Mutating a 72-residue minibinder against a Rothia ImmA/IrrE family metallo-endopeptidase

The binder covers a mixed surface on its target, an ImmA/IrrE family metallo-endopeptidase from Rothia. Strands present a tyrosine and a tryptophan, the loops around them are rich in threonine, and a helix carries histidines and glutamates. The starting design meets this surface with a long loop and with its second and third helices.

Target sequence: MLFEHTFDLPVPIPPHIEIHPTHLTHAAAYTDGIKCIWIDRTLTRIEARCAITHELMHIARGDTCATSKRERRARRATALALLPRIPHGIKDMPLQTVADEHNVTPAVLTDRILIERGEL

Starting binder: MSKLEKEFIELIKELMAAGLYNAFPPSVPGRDDDSSPDADQIILLQIFRESDEETQEYLVKVLKGKVSKLLS

The two are predicted to dock like this:
């Protein structure tokens, strides 16, 4: 398992952040919004890249509890950081193919598309 | 079950009783699309059980802070 290697993150990991590989059956990742990120040991490199970026967005804002506004904000920040420009060929290619080419999950790509449409 | 784990579980129960089912930001979804409030508790218990004592003590302290805030 190479999750301790750099995941080509779009932002640096602050030195106080603790990334903990963990067995999670219902989630890819979880955070306390302060310093800890727990990631599921079975994530692919692309899944870990997206999940860690998402949790870093919560920590950067001090999101220690859930609101829909905080989650929407984290999803926007994640998609924009990982896909600063809208990918080509979305209408002509399967979503998974475009996501793979851009090293993101389909969920992140979907969020980026929603941003372009003014819907996220 | 350890005394620290019993304390952690009791703190989770106190937060749930107060209507705070989402003690932390929502988990990033895995391959299962489960949005149930019980999923967060399952995740927290998984995390706690795999954590070393230092992290377990940290998590108890964080939850105690959240419970204390409810009483103020």
């Amino acid at each position: 398992m190479l999750f301790e290697h750099t995941f080509d993150l779009p932002v640096p990991i602050p030195p106080h952040i603790e990334i903990h590989p963990t067995h999670l059956t219902h989630a890819a990742a979880y955070t306390d919004g302060i310093k800890c990120i727990w990631i599921d040991r079975t994530l692919t490199r692309i899944e870990a890249r997206c999940a860690i970026t998402h949790e870093l967005m919560h920590i950067a804002r001090g999101d220690t509890c859930a609101t829909s506004k905080r989650e929407r904000r984290a999803r926007r920040a994640t998609a924009l950081a990982l896909l600063p420009r809208i990918p080509h060929g979305i209408k002509d290619m399967p979503l998974q193919t475009v996501a793979d080419e851009h090293n993101v999950t389909p969920a992140v790509l979907t969020d980026r598309i929603l941003i372009e449409r003014g819907e996220l | 079950m350890s005394k620290l784990e019993k304390e952690f579980i009791e703190l989770i129960k106190e937060l749930m009783a107060a209507g705070l089912y989402n003690a932390f930001p929502p988990s990033v979804p895995g391959r299962d699309d489960d949005s149930s409030p019980d999923a967060d508790q399952i995740i927290l218990l998984q995390i706690f059980r795999e954590s070393d004592e230092e992290t377990q003590e940290y998590l108890v302290k964080v939850l105690k802070g959240k419970v204390s805030k409810l009483l103020s």

All structures and binding effects here are computed, and none is measured. Each mutant is made from and compared with the template, the best design so far, which is initially the starting binder. Mutations always refer to the binder, and target residues are marked as such.

Mutant 1. Predicted affinity after p.Pro25Lys/p.Ile43Tyr stands far below that of the template. In the binder's loop, Pro25 rests against target Thr31, His58 and Asp63, whereas lysine reaches only target Ala66. On helix 2, Tyr43 keeps target Ala27 and Tyr30 and hydrogen-bonds to the backbone of target Thr25 and His26. Losing the rigid, well-seated proline may outweigh these bonds, although the two mutations are not separated. The template stays.

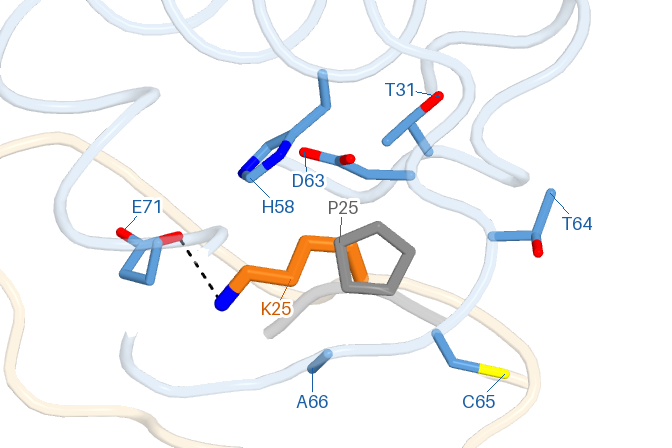
The p.Pro25Lys site, with the old side chain in gray, the new one in orange, and target residues including Thr31, His58, Asp63 and Ala66 in blue. Throughout, dashed lines are the polar contacts of just the one model drawn; the discussion ignores those that don't recur across predictions.

Mutant 2. Under p.Phe24Met/p.Ile42Tyr, modelled affinity moves downward. Loop residue Phe24 lies across target Tyr30, Thr31 and Asp32, and methionine retains only Thr31. Tyr42 on helix 2 meets target His26 just as isoleucine does, so the loss of the broad aromatic face at position 24 is the likelier cause. Neither mutation is kept.

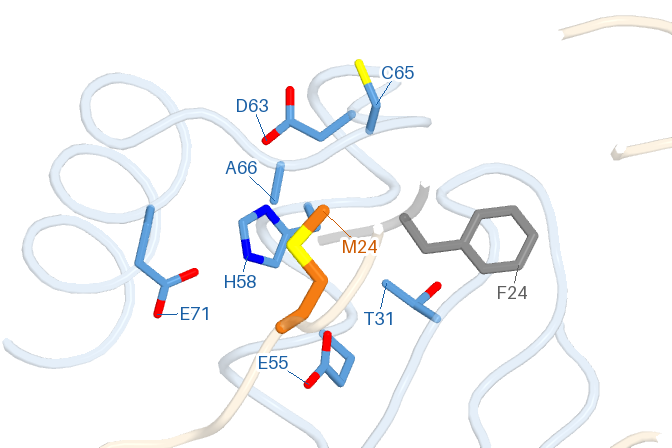
The p.Phe24Met site near target Thr31, His58 and Asp63, with the old binder laid onto the new pose.

Mutant 3. The model suggests that p.Ala23Leu/p.Lys66Ser leaves affinity lower than before. Loop position 23 only grazes the target around Thr64 and Cys65 with either side chain. On helix 3, Lys66 hydrogen-bonds to the backbone of target Thr64, which serine seems too short to reach. Binder Asn22 and Pro26 also come away from target Ala66. The template stays.

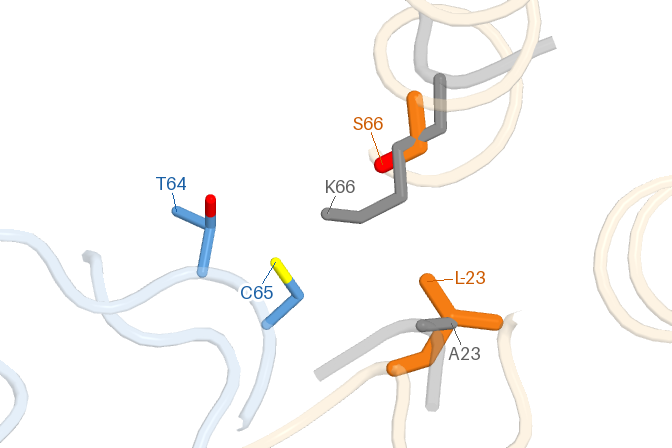
The p.Ala23Leu/p.Lys66Ser sites with target Thr64 and Cys65.

Mutant 4. Setting p.Val28Phe/p.Ile47Leu against the template gives the advantage in predicted binding to the template. Loop residue Val28 nestles among target Ala28, Ala51, His54 and Glu55, while phenylalanine touches only His54, suggesting a poorer fit. On helix 2, Leu47 keeps target Tyr30 and Trp38 but gives up target Leu24. Either mutation could be responsible, and both are dropped.

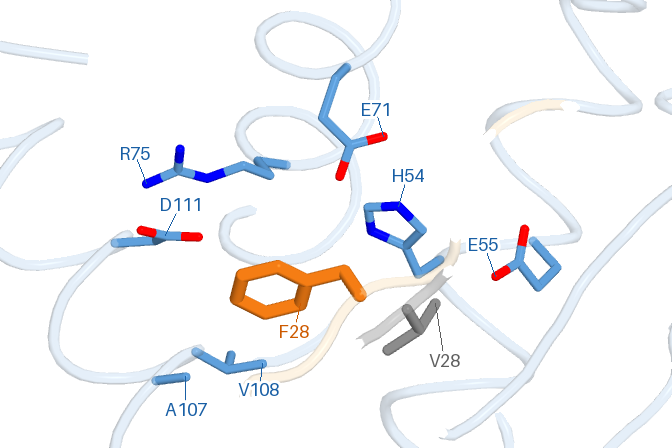
The p.Val28Phe site with target His54, Glu55, Glu71 and Arg75.

Mutant 5. What p.Leu44Met/p.Ile47Leu does to computed binding is weaken it greatly. The mutated residues' own contacts do not explain this: position 44 still brushes target Tyr30, and position 47 still meets target Leu24, Tyr30 and Trp38. Nearby, binder Ile42 loses target His26, Ile43 loses target Ala27, and Gln46 loses its bond to the backbone of target Thr25. Helix 2 may therefore sit less snugly. The template stays.

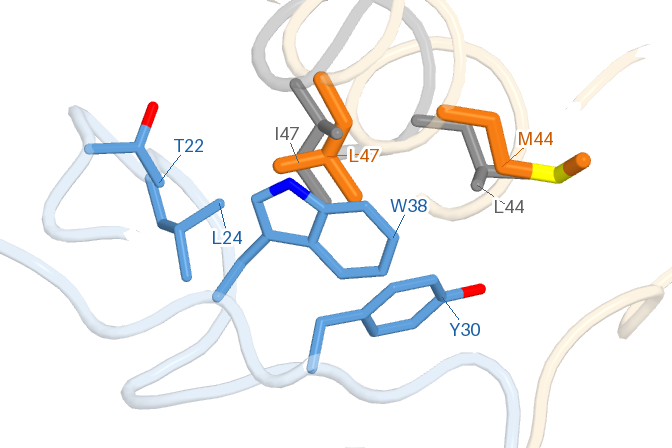
The p.Leu44Met/p.Ile47Leu sites with target Thr22, Leu24, Tyr30 and Trp38.

Mutant 6. Expected affinity after p.Asn22Phe/p.Leu59Ile stands about level with that of the template. Loop position 22 trades target Ala66 for target Tyr30, and position 59 on helix 3 stays against target Trp38. Binder Pro26 and Ile43 lose target Ala66 and Ala27, respectively, which may cancel any benefit from the new aromatic contact. The pair is not carried forward.

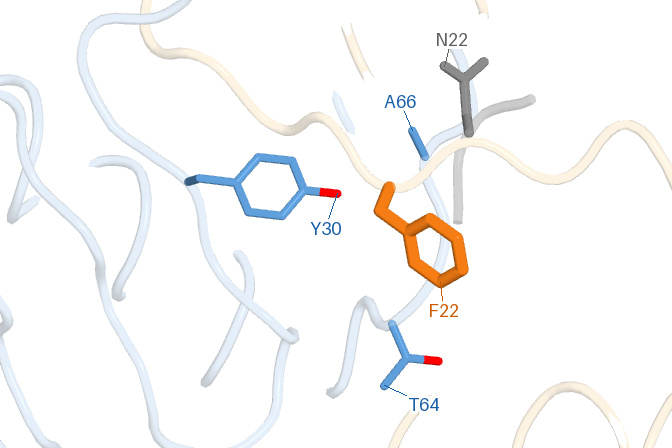
The p.Asn22Phe site with target Tyr30, Thr64 and Ala66.

Mutant 7. Under p.Phe24Asn/p.Val28Met, predicted affinity falls. Asn24 hydrogen-bonds to target Tyr30 and still touches target Thr31, but no longer covers target Asp32. Met28 retains target Ala28 and Ala51 while leaving target His54 and Glu55, and binder Pro25 slips off target Asp63. The new polar bond apparently fails to repay the looser packing of the loop. The template stays.

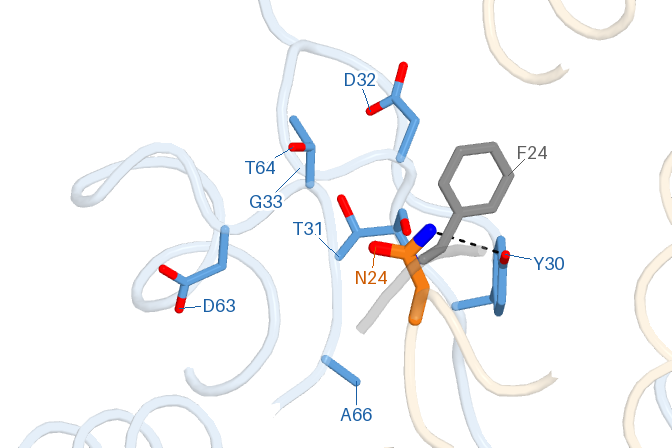
The p.Phe24Asn site with target Tyr30, Thr31, Asp32 and Asp63.

Mutant 8. The model suggests that p.Asp32Asn/p.Ile47Met leaves affinity much lower than before. Binder Asp32, in the loop, has no stable partner, whereas asparagine bonds to the backbone of target Thr25 and leans on target His26. Met47 holds target Tyr30 and Trp38 but loses target Leu24. The contacts hardly account for so large a drop, though replacing a branched side chain with flexible methionine may contribute. Both mutations are dropped.

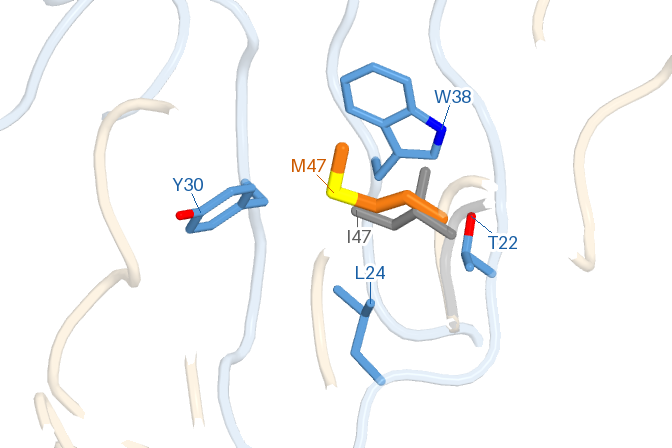
The p.Ile47Met site with target Thr22, Leu24, Tyr30 and Trp38.

Mutant 9. In modelled binding, p.Val28Tyr/p.Gln46Leu versus the template is roughly a tie. Tyr28 keeps target Ala28 and Ala51 but not target His54 or Glu55. On helix 2, Leu46 still touches target Thr25, but lacks glutamine's hydrogen bonds to it and misses target Leu24. Binder Phe24 and Pro25 shed contacts too, so the tie goes unexplained. The template stays.

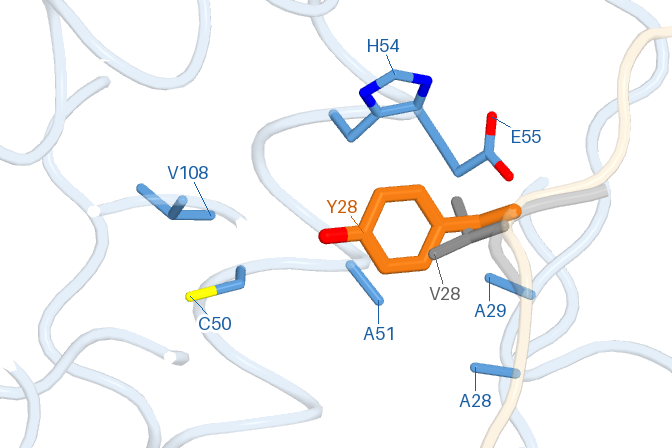
The p.Val28Tyr site with target Ala28, Ala51, His54 and Glu55.

Mutant 10. The predicted effect of p.Phe24Met/p.Leu44Phe on binding is to weaken it sharply. Met24 exchanges target Asp32 for target Thr64 and bonds through its backbone to target Tyr30, which Phe44 now also presses against. Meanwhile binder Pro25 leaves target Thr31 and His58 for target Ala66. This resembles the displacement in mutant 1 and may cost more than the new contacts return. Neither mutation is kept.

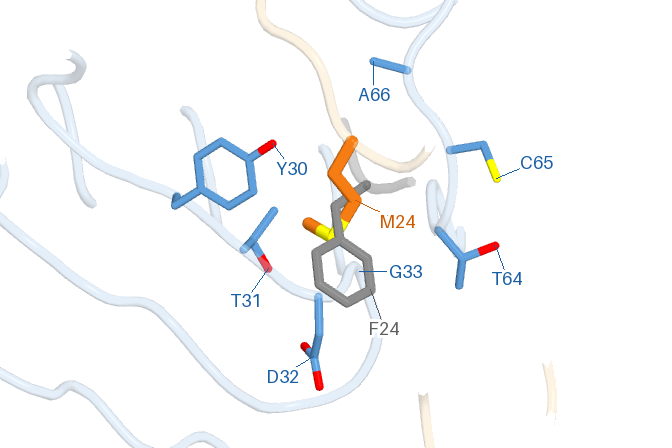
The p.Phe24Met site with target Tyr30, Thr31, Asp32 and Thr64.

Mutant 11. Computed affinity after p.Gln46Glu/p.Ile47Val stands above that of the template. Glu46 preserves the hydrogen bonds to the side chain and backbone of target Thr25, and its charged carboxylate may accept them more strongly. Val47 loses target Leu24 but stays on target Tyr30 and Trp38, retaining the beta branching that leucine and methionine lack. Binder Glu50 lets go of target His23. No new contact explains the gain, and neither mutation can take sole credit. This mutant becomes the template.

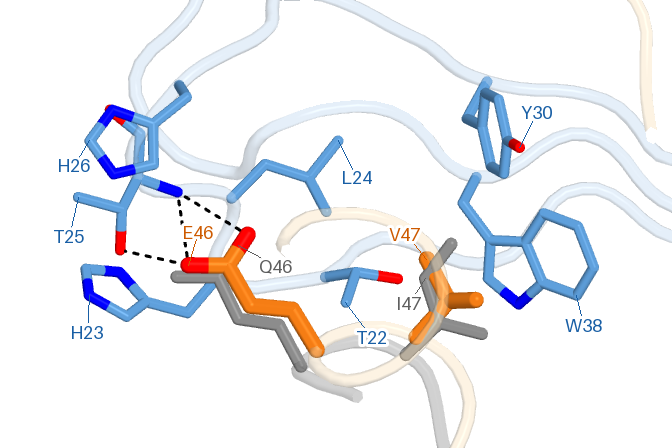
The p.Gln46Glu/p.Ile47Val sites with target Leu24, Thr25, Tyr30 and Trp38.

Mutant 12. Under p.Ile42Asn/p.Glu46Arg, expected affinity moves steeply downward. Asn42 loses hold of target His26, and Arg46 abandons target Leu24 and Thr25 to bond with the backbone of target His23. Arginine's side chain donates hydrogen bonds, so it cannot fill glutamate's role as an acceptor. Binder Ile43 also loses target Ala27 and Val47 loses target Tyr30, suggesting a wider disturbance of helix 2. The template stays.

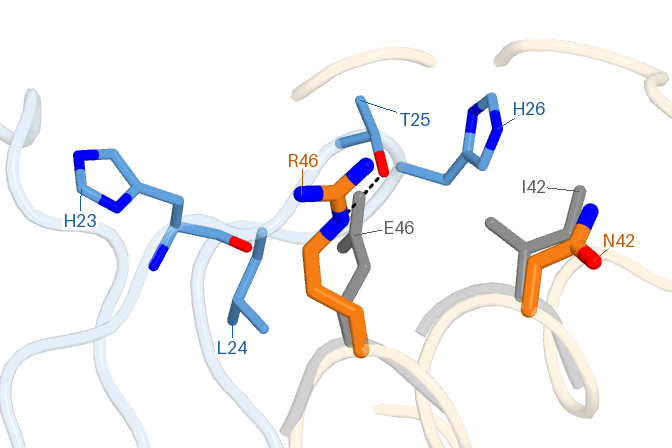
The p.Ile42Asn/p.Glu46Arg sites with target His23, Leu24, Thr25 and His26.

Mutant 13. The model suggests that p.Phe24Lys/p.Leu59Met leaves affinity far lower than before. Lys24 forms a salt bridge with target Glu55 but gives up target Thr31 and Asp32, while Met59 remains on target Trp38. The binder shifts, and its Pro25 departs from target Thr31, His58 and Asp63. Even a further salt bridge, from binder Arg31 to target Asp40, appears unable to compensate. Both mutations are dropped.

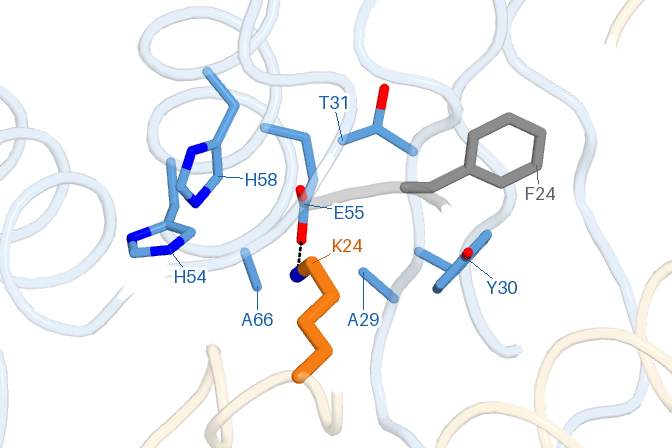
The p.Phe24Lys site near target Tyr30, Thr31 and Glu55, with the old binder laid onto the new pose.

Mutant 14. Comparing p.Ile42Phe/p.Tyr58Ala with the template gives the template a large advantage in predicted binding. In the template, Ile42 touches target His26, while Tyr58 on helix 3 hydrogen-bonds to target Asp32 and lies along target Lys35 and Cys36. The mutant cannot be placed reliably on the target, so its contacts are unknown. Removal of the tyrosine's ring and hydroxyl is a plausible but unproven cause. The template stays.

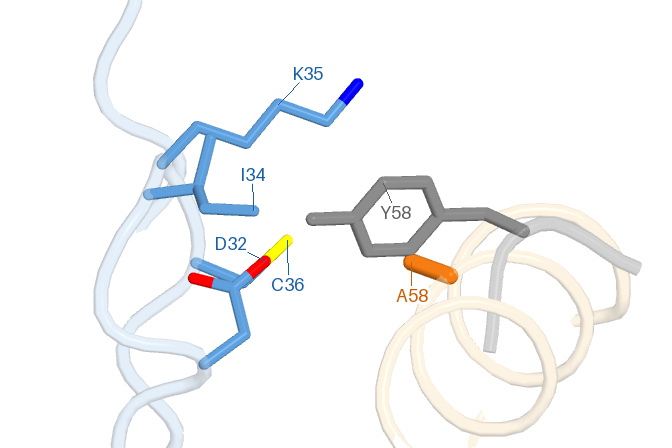
The p.Tyr58Ala site with target Asp32, Ile34, Lys35 and Cys36.

Mutant 15. What p.Phe24Asn/p.Ile42His does to modelled binding is weaken it severely. Asn24 bonds to the backbone of target Thr31 and Asp63 but leaves target Tyr30 and Asp32, while His42 maintains contact with target His26. As in mutant 13, the binder moves and Pro25 loses its seat. One reading is that Phe24 helps hold its neighbour in place. Neither mutation is kept.

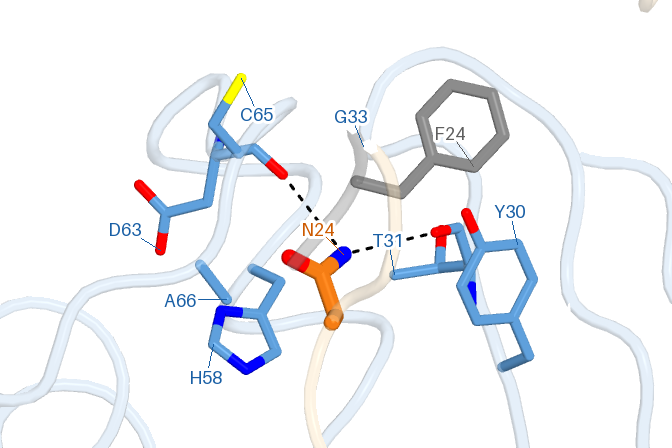
The p.Phe24Asn site near target Tyr30, Thr31 and Asp63, with the old binder laid onto the new pose.

Mutant 16. Predicted affinity after p.Ala23Ile/p.Glu50Gln stands above that of the template. Ile23, like alanine, only skims target Thr64 and Cys65. On helix 2, Glu50 touches just target Thr22, whereas glutamine also contacts target His23 and bonds to its backbone, perhaps helped by an amide that can both donate and accept. Binder Arg31 gains bonds to target Thr42 and Pro25 gains target Cys65, although binder Phe24, Ile42 and Glu46 lose some packing. The credit belongs to the pair, and this mutant becomes the template.

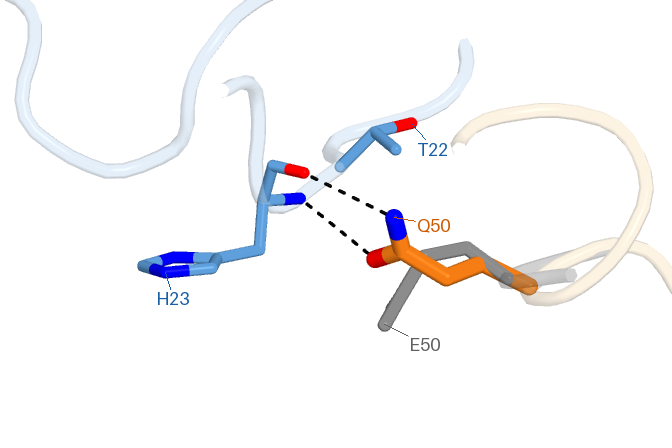
The p.Glu50Gln site with target Thr22 and His23.

Mutant 17. Under p.Ile23Leu/p.Tyr58Arg, computed affinity drops a long way. Position 23 remains at the fringe of the interface. Arg58 replaces tyrosine's hydrogen bond to target Asp32 with a salt bridge, but loses target Cys36 and brings positive charge close to target Lys35. Binder Val62 also loses target Ile34, and binder Asp40 loses target Tyr30. Repulsion and poorer packing plausibly outweigh the bridge. The template stays.

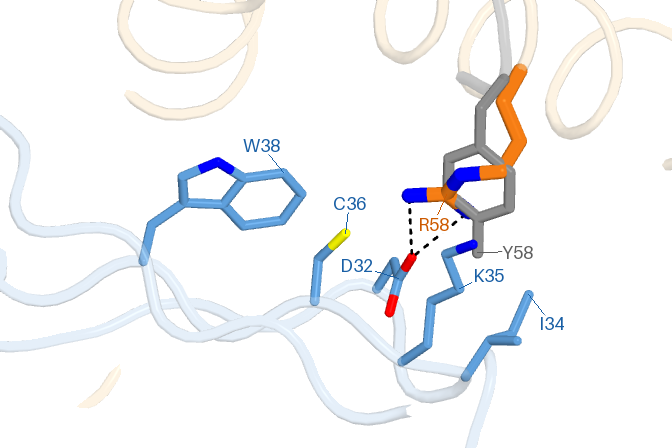
The p.Tyr58Arg site with target Asp32, Ile34, Lys35 and Cys36.

Mutant 18. The model suggests that p.Pro29Lys/p.Asp32Asn leaves affinity about where it was. Neither loop position engages the target firmly, before or after. Binder Asp33 gains target His26 and a bond to the backbone of target Ala27, while binder Arg31 loses its bonds to target Thr42, possibly an even trade. Tolerance of Asn32 here points toward Met47 as the trouble in mutant 8, though the backgrounds differ. The pair is not carried forward.

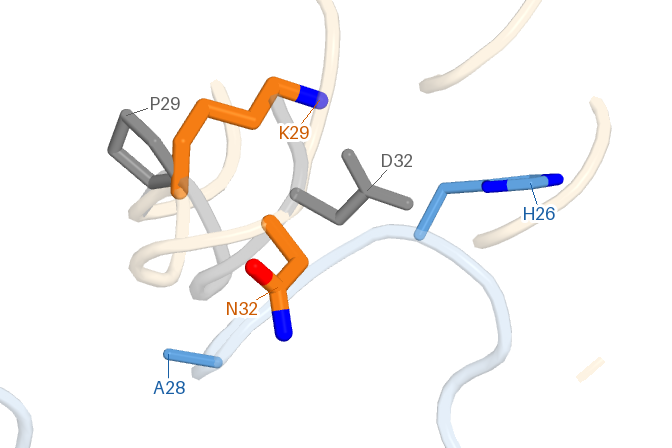
The p.Pro29Lys/p.Asp32Asn sites with target His26 and Ala28.

The best design overall is mutant 16, which carries p.Ala23Ile/p.Gln46Glu/p.Ile47Val/p.Glu50Gln. It is predicted to bind far better than the starting design, and its interface is modelled with confidence.

Final binder: MSKLEKEFIELIKELMAAGLYNIFPPSVPGRDDDSSPDADQIILLEVFRQSDEETQEYLVKVLKGKVSKLLS

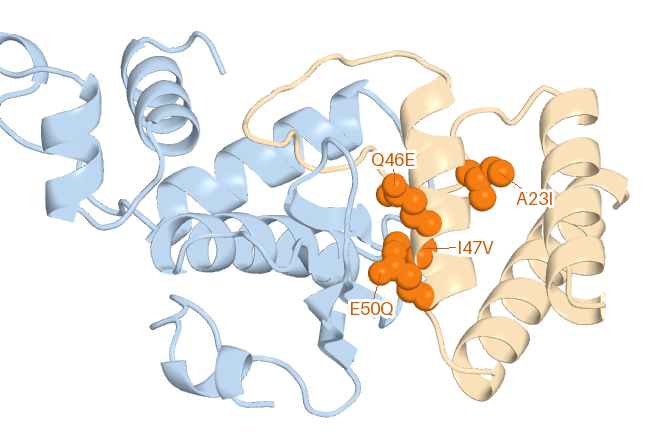
The whole final complex, with the target in pale blue, the binder in pale orange, and the side chains that differ from the start as orange spheres.

Because the mutations come in pairs, preferences at single positions are inferences. In the binder's loop, the predictions favor aromatic Phe24 over target Tyr30 and Asp32, with Pro25 seated against target Thr31, His58 and Asp63. Compact Val28 fits by target His54 and Glu55 and makes backbone bonds with the target strand at Ala28 and Ala29, and no mutant with a larger residue there improves on it. Arg31 supplies a positive partner for target Glu47, though it is never itself varied.

On helix 2, the predictions favor hydrophobic Ile43 and Leu44 against target Tyr30, the acceptor Glu46 at target Thr25, small beta-branched Val47 against target Tyr30 and Trp38, and the neutral amide Gln50 at target His23. Ile23 accompanies Gln50 but has no clear interface role. On helix 3, they favor Tyr58 beside target Asp32 and Lys35, an aliphatic residue at 59 on target Trp38, and Lys66 reaching the backbone of target Thr64.

The predictions argue against replacing binder Phe24, Pro25 or Tyr58, against leucine or methionine at 47, and against arginine at 46. They also give no net reward for a new hydrogen bond or salt bridge when it comes with the loop losing its seat on target Thr31 and His58.